Target, a DUF4397 domain-containing protein from Eubacteriales (possibly a single domain of it): MDFCNKFQSSINLPNPITQVASMSYDLYQSIQGNFFLGSTDELIFGNGTRAWAGLFNPFNSNVNFFVYSWEVANTGDSPIRAQIWFNSYPTGQPMRVLTVAPGNTALCPLPKPKVKFLQATNVTSEPEDGVKAFVRRAQANTTVGDVEFGKFIFAPGGSFLIDLSNPEAPNEPAKAIVSYTWFEEKINC

Starting binder, a 123-residue nanobody (VHH): QVQLQESGGGLVQPGGSLRLSCAASGDYSGILAVGWYRQAPGHQRELVAVKFYEVIIDYTESVKGRFTISRDNARKMVYLQMNSLKPEDTAVYYCNARKKKTTGARLDLYDYWGQGTQVTVSS

The two are predicted to dock like this:
């Protein structure tokens, strides 16, 4: 007695089903090629010097940028202070422009950011001008940070900067890595 | 308020070099960008070179490798070294500075321009 296995059930849907999918705005921006990320070198400071890392929106970018997340990894053996600045002018000479990666590596050509990611070390004073937004303290060998979901928004000429110092151990060396994620939107007016 | 004064223009043979200078006076604080623009007769003013935030430099394609912008903050000077000059480089060259002004949390950007200096490249 042969068994013929004919379990085929077809569900015939005579009317089309409109399907919707919701996605987080960060995923949407990444799919569009507008989401970017990067990390500094290990920044060396302390002993009377500071370091900073910042995202800078050029005057001619025609985009706003939206900070999605930031992190400060304290890789040193003493506490550090991370001061967030909005729209400041940095006082030290930036040491270099950092490489930035797109979140969406499946696009051809690869997306390129308009925003510039800069770092500096051997800085002796705070950033000029702008607004001190908030501060974080990072214990030795810890990472602090937050996801802002794009709530910090910067027009052309604006900037988001983290200024690093070690006021609790001013005669000690210090080191940290700063990481950012952000997205960009073209200005339409 | 920033005031800008260009110098160093003149007549030069093709293949020659010139160095333009721009002296800044007044309140030099909050300068986020310095640059050089040029305007040939019958054309709109165009960007030649700009330096943002001390380390970000952009050139118009036709001058890449031939022109170099530099800035001396101590002397409040901006320079444009122009090498391998071509007749199409003939124009009035303008120094520009973009200054940040902050009022509370508001960020405003202002352009300041020099009077211009004539550069003529002809055989």
């Amino acid at each position: 007695m042969d068994f013929c296995n004919k379990f085929q059930s077809s569900i015939n849907l005579p009317n089309p089903i409109t399907q919707v999918a919701s996605m987080s705005y960060d995923l949407y921006q990444s799919i569009q090629g507008n989401f970017f990320l990067g990390s500094t070198d290990e920044l060396i400071f302390g002993n009377g010097t500071r370091a900073w890392a910042g995202l800078f929106n050029p005057f001619n970018s025609n985009v706003n940028f939206f900070v999605y997340s930031w992190e400060v990894a304290n890789t040193g053996d003493s506490p550090i202070r991370a001061q967030i600045w909005f729209n400041s002018y940095p006082t030290g000479q930036p040491m270099r422009v950092l490489t930035v990666a797109p979140g969406n590596t499946a696009l051809c050509p690869l997306p390129k950011p308009k925003v510039k990611f800069l770092q500096a070390t051997n800085v002796t004073s705070e950033p000029e001008d702008g607004v001190k937004a908030f501060v974080r303290r990072a214990q030795a060998n810890t990472t602090v940070g937050d996801v802002e979901f794009g709530k910090f928004i910067f027009a052309p000429g604006g900037s988001f900067l983290i200024d690093l110092s070690n006021p609790e151990a001013p005669n000690e060396p210090a080191k940290a890595i700063v990481s950012y994620t952000w997205f960009e939107e073209k200005i339409n007016c | 308020q920033v005031q800008l004064q260009e110098s160093g223009g003149g007549l030069v043979q093709p293949g020659g070099s010139l160095r333009l200078s721009c002296a800044a006076s007044g309140d030099y604080s909050g300068i986020l960008a310095v640059g050089w623009y040029r305007q040939a007769p019958g054309h709109q003013r165009e960007l030649v070179a700009v330096k943002f935030y001390e380390v970000i430099i952009d050139y118009t394609e036709s001058v890449k490798g031939r022109f170099t912008i530099s800035r001396d903050n101590a002397r409040k000077m901006v320079y444009l070294q122009m090498n391998s000059l071509k007749p199409e480089d003939t124009a009035v060259y303008y120094c520009n500075a973009r200054k940040k002004k902050t009022t509370g949390a508001r960020l405003d950007l202002y352009d300041y321009w020099g009077q211009g200096t004539q550069v003529t490249v002809s055989s």

The site combines hydrophobic target residues, including Phe56, Pro58, Phe59, Tyr89, Met95, Val97 and Leu118, with a more polar region around Asn87, Asp129 and the backbone from Ala155 to Gly158. Numbering runs sequentially along each chain, without an antibody scheme. All structures are modeled, and every binding outcome is a prediction drawn from the modeled interface, not a measurement. Each step mutates the parent sequence, meaning the best design so far.

Step 1 is Tyr53→Met in CDR2. With it installed, the nanobody is predicted to be a superior binder. Methionine keeps the tyrosine's contacts with target Phe56 and Tyr89, and the binder's Phe52 now reaches Phe56 too. A flexible, nonpolar chain may settle more easily between these rings in this setting. Met53 is carried forward.

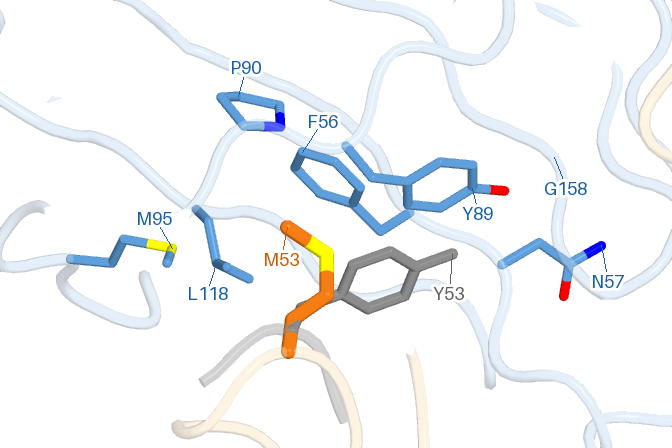
Tyr53→Met near target Phe56 and Tyr89, with the old side chain gray, the new one orange and target residues blue. Each close-up shows one of several predicted models, with close polar atoms joined by dashes; the text follows the consensus of the predictions, so the two can differ.

Step 2 is Met53→Tyr/Asp58→His, both in CDR2. This variant is predicted to engage the target less strongly than the parent sequence. Tyr53 meets target Phe56 and Pro90 and hydrogen bonds to the Gly157 backbone, but leaves Tyr89, while the binder's Phe52 loses Phe56. Position 58 only grazes target Asn60 either way. The loss is consistent with undoing step 1, although histidine may contribute. Both are dropped.

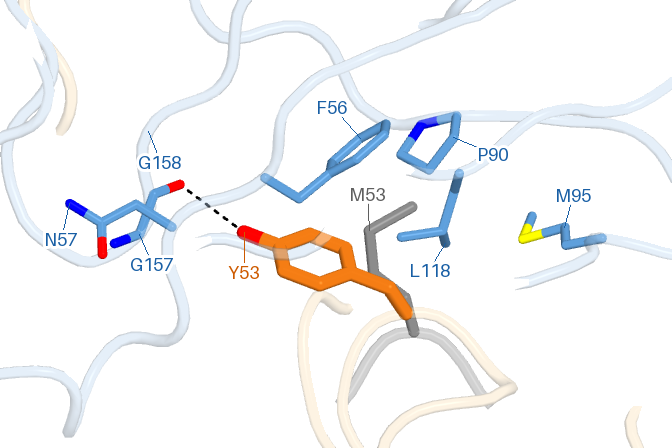
Met53→Tyr beside target Phe56, Pro90 and Gly157.

Step 3 is Leu32→Phe in CDR1. Introducing it sharply decreases predicted affinity. Leucine lies against target Phe59 and Tyr89, whereas the phenylalanine variant cannot be placed reliably on the target. A larger, rigid ring may not fit here, though there are no dependable contacts to confirm that. Leu32 stays.

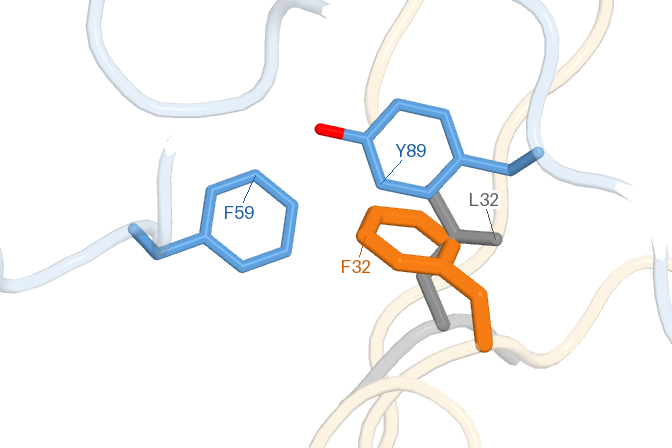
Leu32→Phe with target Phe59 and Tyr89.

Step 4 is Gly104→Glu in CDR3. Predicted association is on par with the parent sequence. Glycine skims target Gly130 and Val131, and glutamate skims only Gly130. The new charge finds no partner at this edge of the interface and is not kept.

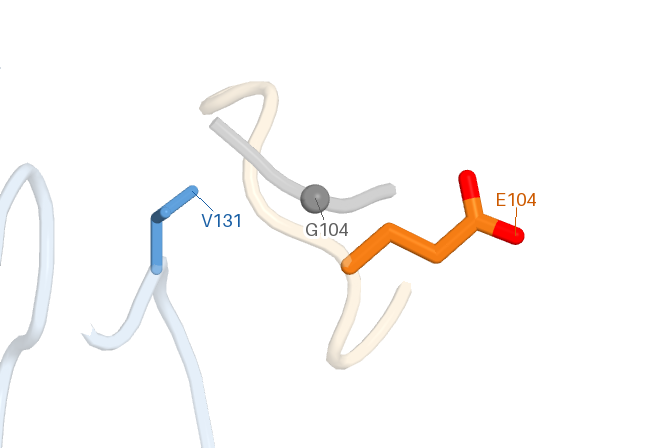
Gly104→Glu near target Val131.

Step 5 is Asp58→Trp/Arg98→Lys, in CDR2 and CDR3. The result is expected to be a superior binder. Trp58 remains marginal to target Asn60, and Lys98 rests against target Phe59 as arginine did. The packing around Phe59 shifts: binder Leu47 and Val50 move in, while Leu32 and Leu109 withdraw. Binder Phe52 also loses target Phe56. A better seating of Phe59 could explain the gain, but neither mutation can be credited alone. Both enter the parent sequence.

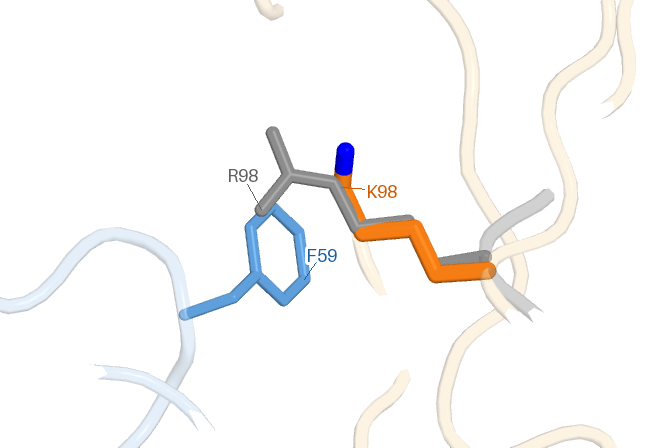
Arg98→Lys beside target Phe59.

Step 6 is Ala33→Gly/Lys100→Arg, in CDR1 and CDR3. The variant engages the target about as strongly as the parent sequence, by prediction. Arginine preserves lysine's salt bridge to target Asp129 and hydrogen bond to the Asn87 backbone, but not its contact with Tyr89. Position 33 stays at the fringe of target Phe59, which binder Leu47 no longer contacts. Either basic side chain seems able to supply the polar interactions. Neither mutation is retained.

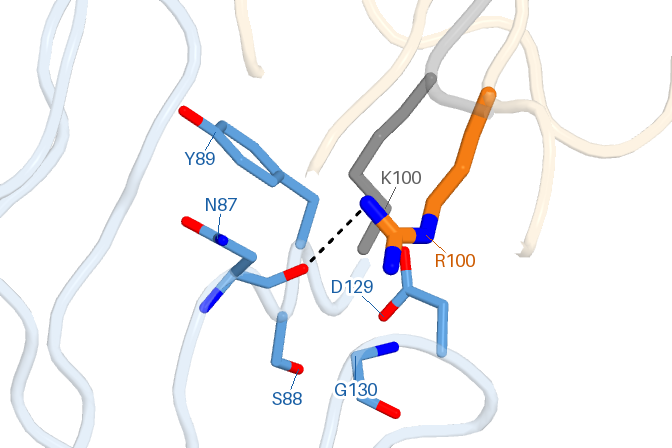
Lys100→Arg with target Asn87, Tyr89 and Asp129.

Step 7 is Ile56→Trp in CDR2. Introducing it lowers predicted affinity. Isoleucine sits against target Lys116 and Leu118; tryptophan keeps Lys116 but trades Leu118 for Pro58. Binder Lys100 also loses its packing against target Asp129. The compact aliphatic chain probably fits beside Leu118 better than a broad indole, and Ile56 remains.

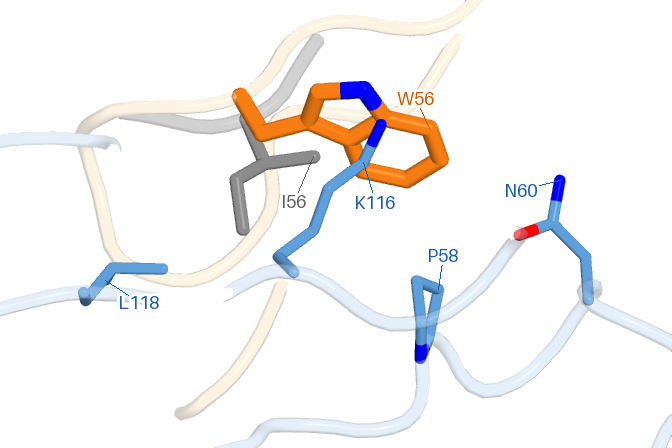
Ile56→Trp among target Pro58, Lys116 and Leu118.

Step 8 is Phe52→Leu/Leu107→Phe, in CDR2 and CDR3. Modeled association is level with the parent sequence. Phe52 spans target Asn57, Pro58, Phe59 and Tyr89, while leucine reaches only Pro58. At 107, the ring adds target Tyr89 and Gly158 to the existing Asn87 and Gly157 contacts. A loss and a gain may cancel, or both may matter little. The pair is set aside.

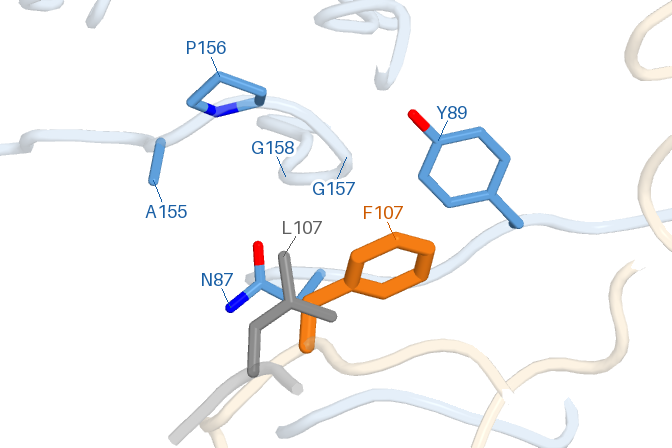
Leu107→Phe near target Asn87, Tyr89, Gly157 and Gly158.

Step 9 is Met53→Val/Lys98→Ser, in CDR2 and CDR3. With both installed, the nanobody is predicted to be a far inferior binder. Met53 by now reaches target Met95 and Leu118 as well as Phe56 and Tyr89, but valine meets only the rings. Serine hardly reaches target Phe59, and binder Leu47 loses it too. Shortening these side chains likely leaves hydrophobic surface uncovered, though the cost cannot be divided between them. Both are discarded.

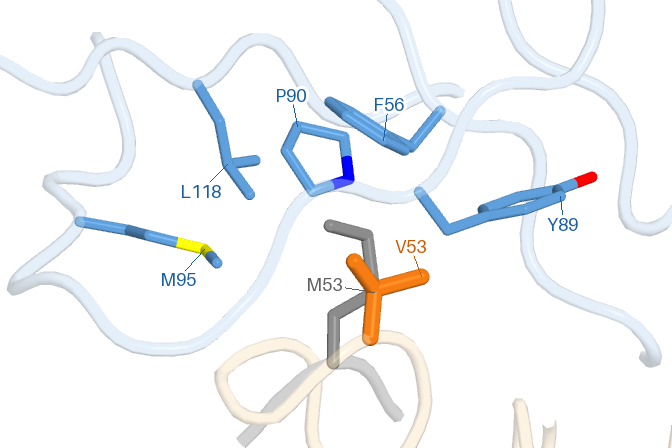
Met53→Val with target Phe56, Tyr89, Met95 and Leu118.

Step 10 is Val50→Phe/Val55→Leu/Ala105→Lys, the first two in CDR2 and the last in CDR3. The variant is expected to engage the target much less strongly. Phe50 adds target Asn60 to its Phe59 contact. Leu55 keeps target Val97 but shifts from Leu118 toward Met95 and Arg96, and binder Met53 also loses Leu118. Lys105 lacks alanine's backbone hydrogen bond to target Asn87. The added bulk may displace both loops, with no single cause isolated. None is kept.

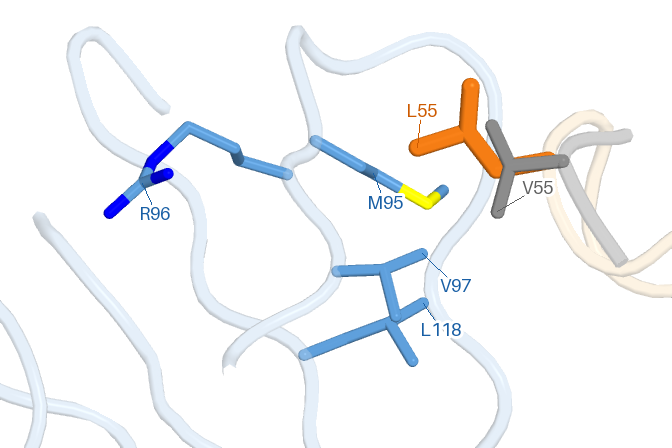
Val55→Leu near target Met95, Arg96, Val97 and Leu118.

Step 11 is Met53→Tyr, this time alone. Introducing it leaves predicted affinity essentially unchanged. Tyrosine holds target Phe56, Tyr89 and Leu118 and swaps Met95 for Pro90. Binder Lys100 gains a hydrogen bond to the target Ser88 backbone, and Thr102 bonds to target Asp129. Against that, binder Leu32 and Phe52 lose Tyr89, and Lys100 loses its packing with Asp129. Methionine's earlier advantage thus appears to depend on the surrounding sequence. Met53 stays.

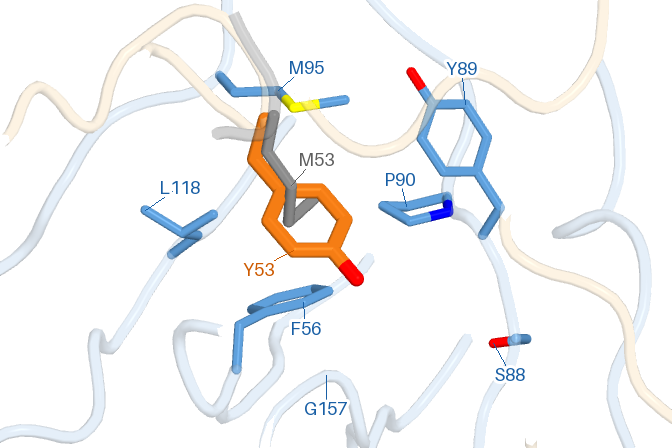
Met53→Tyr among target Phe56, Tyr89, Pro90 and Leu118.

Step 12 is Leu32→Ile/Phe52→Ile/Leu107→Tyr, one in each CDR. Predicted association is favored over the parent sequence. Ile32 keeps target Tyr89, and Ile52 keeps Pro58 and Phe59 while giving up Asn57 and Tyr89. Tyr107 lies along target Asn87 and Pro156 to Gly158, hydrogen bonding to the backbone of Ala155, Pro156 and Gly158, which leucine's side chain cannot do. Binder Met53 gains target Pro90, while Lys100 loses packing with Asp129. The new bonds are conspicuous, but the gain belongs to the set, and all three mutations are carried forward.

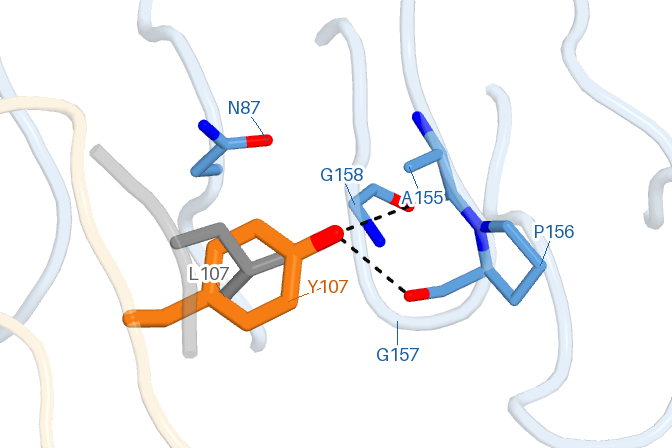
Leu107→Tyr beside target Asn87 and Ala155 to Gly158.

Step 13 is Ala105→Gly in CDR3. This gives an inferior binder in the prediction. The backbone hydrogen bond to target Asn87 survives, and at target Phe59 binder Leu109 arrives as Ala33 leaves. These contacts do not readily explain the decline; glycine may make the loop too flexible. Ala105 is retained.

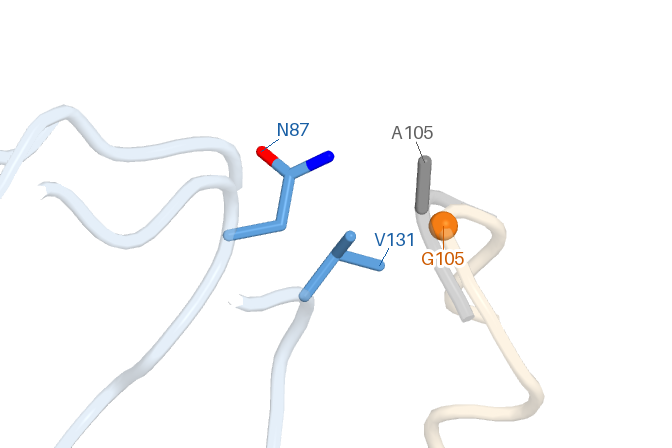
Ala105→Gly near target Asn87 and Val131.

Step 14 is Gly30→Arg/Thr103→Lys, in CDR1 and CDR3. The variant is predicted to engage the target less strongly than the parent sequence. Neither original residue makes a lasting contact, nor does Arg30, and Lys103 merely brushes target Glu128 and Gly130. Elsewhere, binder Ala33 loses target Phe59, Lys100 loses Tyr89, and Tyr107 loses its bond to Ala155. The effect looks indirect, and both mutations are dropped.

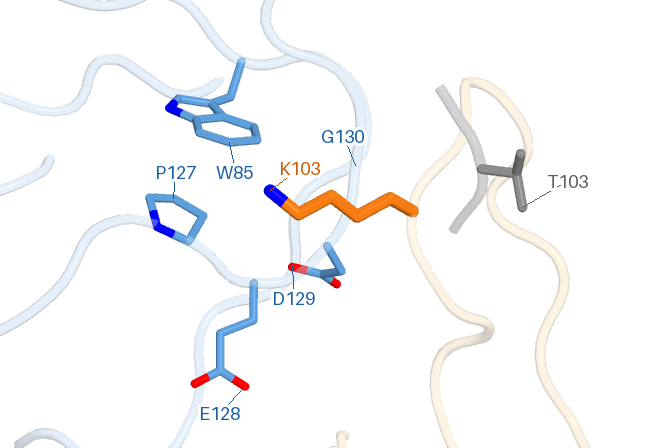
Thr103→Lys near target Glu128, Asp129 and Gly130, with the old binder superimposed on the new pose.

Step 15 is Gly30→Arg/Tyr107→Val, in CDR1 and CDR3. Introducing the pair leaves computed affinity about the same. Arg30 again has no stable contact. Valine keeps target Asn87 and Gly157 but gives up tyrosine's other contacts, including all its hydrogen bonds. Unless Arg30 compensates, those bonds contribute less than their appearance suggests. The result also hints that Lys103 was the liability in step 14. The parent sequence stands.

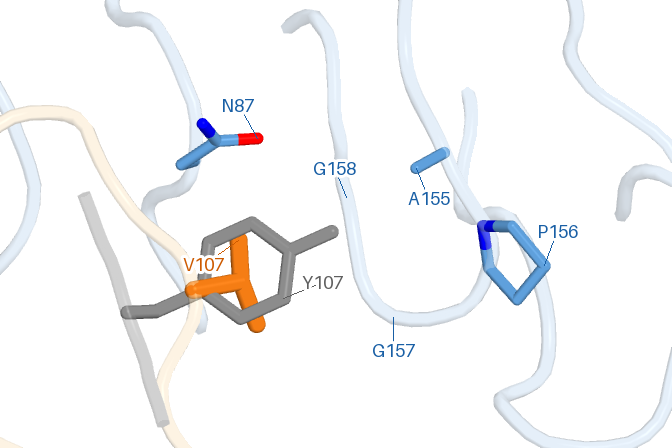
Tyr107→Val with target Asn87 and Ala155 to Gly158.

Step 16 is Glu54→Gly/Lys101→Arg, in CDR2 and CDR3. Expected association is on par with the parent sequence. Neither position holds a contact with the target before or after, which probably explains the tolerance. Neither mutation is adopted.

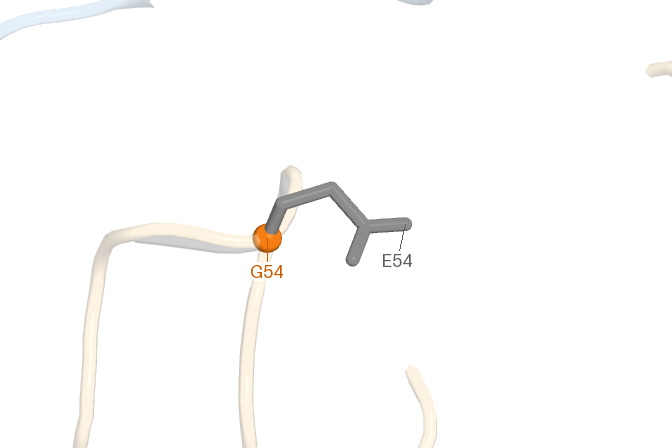
Glu54→Gly, with no target residue close enough to show.

The best design overall comes from step 12 and carries Leu32→Ile/Phe52→Ile/Tyr53→Met/Asp58→Trp/Arg98→Lys/Leu107→Tyr. It is predicted to bind far better than the starting nanobody, with a confidently modeled interface.

Final sequence: QVQLQESGGGLVQPGGSLRLSCAASGDYSGIIAVGWYRQAPGHQRELVAVKIMEVIIWYTESVKGRFTISRDNARKMVYLQMNSLKPEDTAVYYCNAKKKKTTGARYDLYDYWGQGTQVTVSS

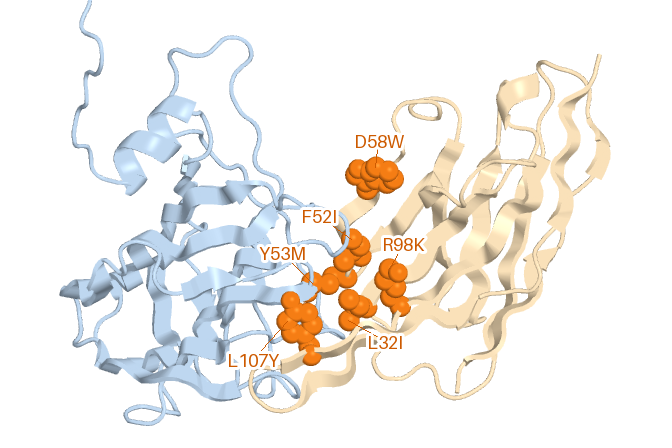
The final complex, with the target pale blue, the binder pale orange and side chains that differ from the start as orange spheres.

The predictions favor a binder that covers this target's hydrophobic surface with closely fitting, mostly aliphatic side chains. Target Phe59 is surrounded by binder Ala33, framework Leu47, Val50, Ile52 and the long chain of Lys98, while target Tyr89 suits leucine or isoleucine at binder position 32. Position 53 favors a side chain with enough reach to span target Phe56, Tyr89 and Leu118: methionine, or tyrosine in some backgrounds. Binder Val55 and Ile56 complete the cover of Leu118.

In CDR3, the predictions support lysine or arginine at 100 and alanine at 105, both hydrogen bonding to target Asn87. Position 107 accepts aliphatic or aromatic residues beside target Gly157, and tyrosine's hydrogen bonds there appear optional. Binder positions 54, 101 and 104 tolerate the substitutions tried. The predictions argue against large rings at 32 and 56 and against glycine at 105. They also disfavor shortening 53 and 98 together, enlarging 50, 55 and 105 together, and pairing Arg30 with Lys103.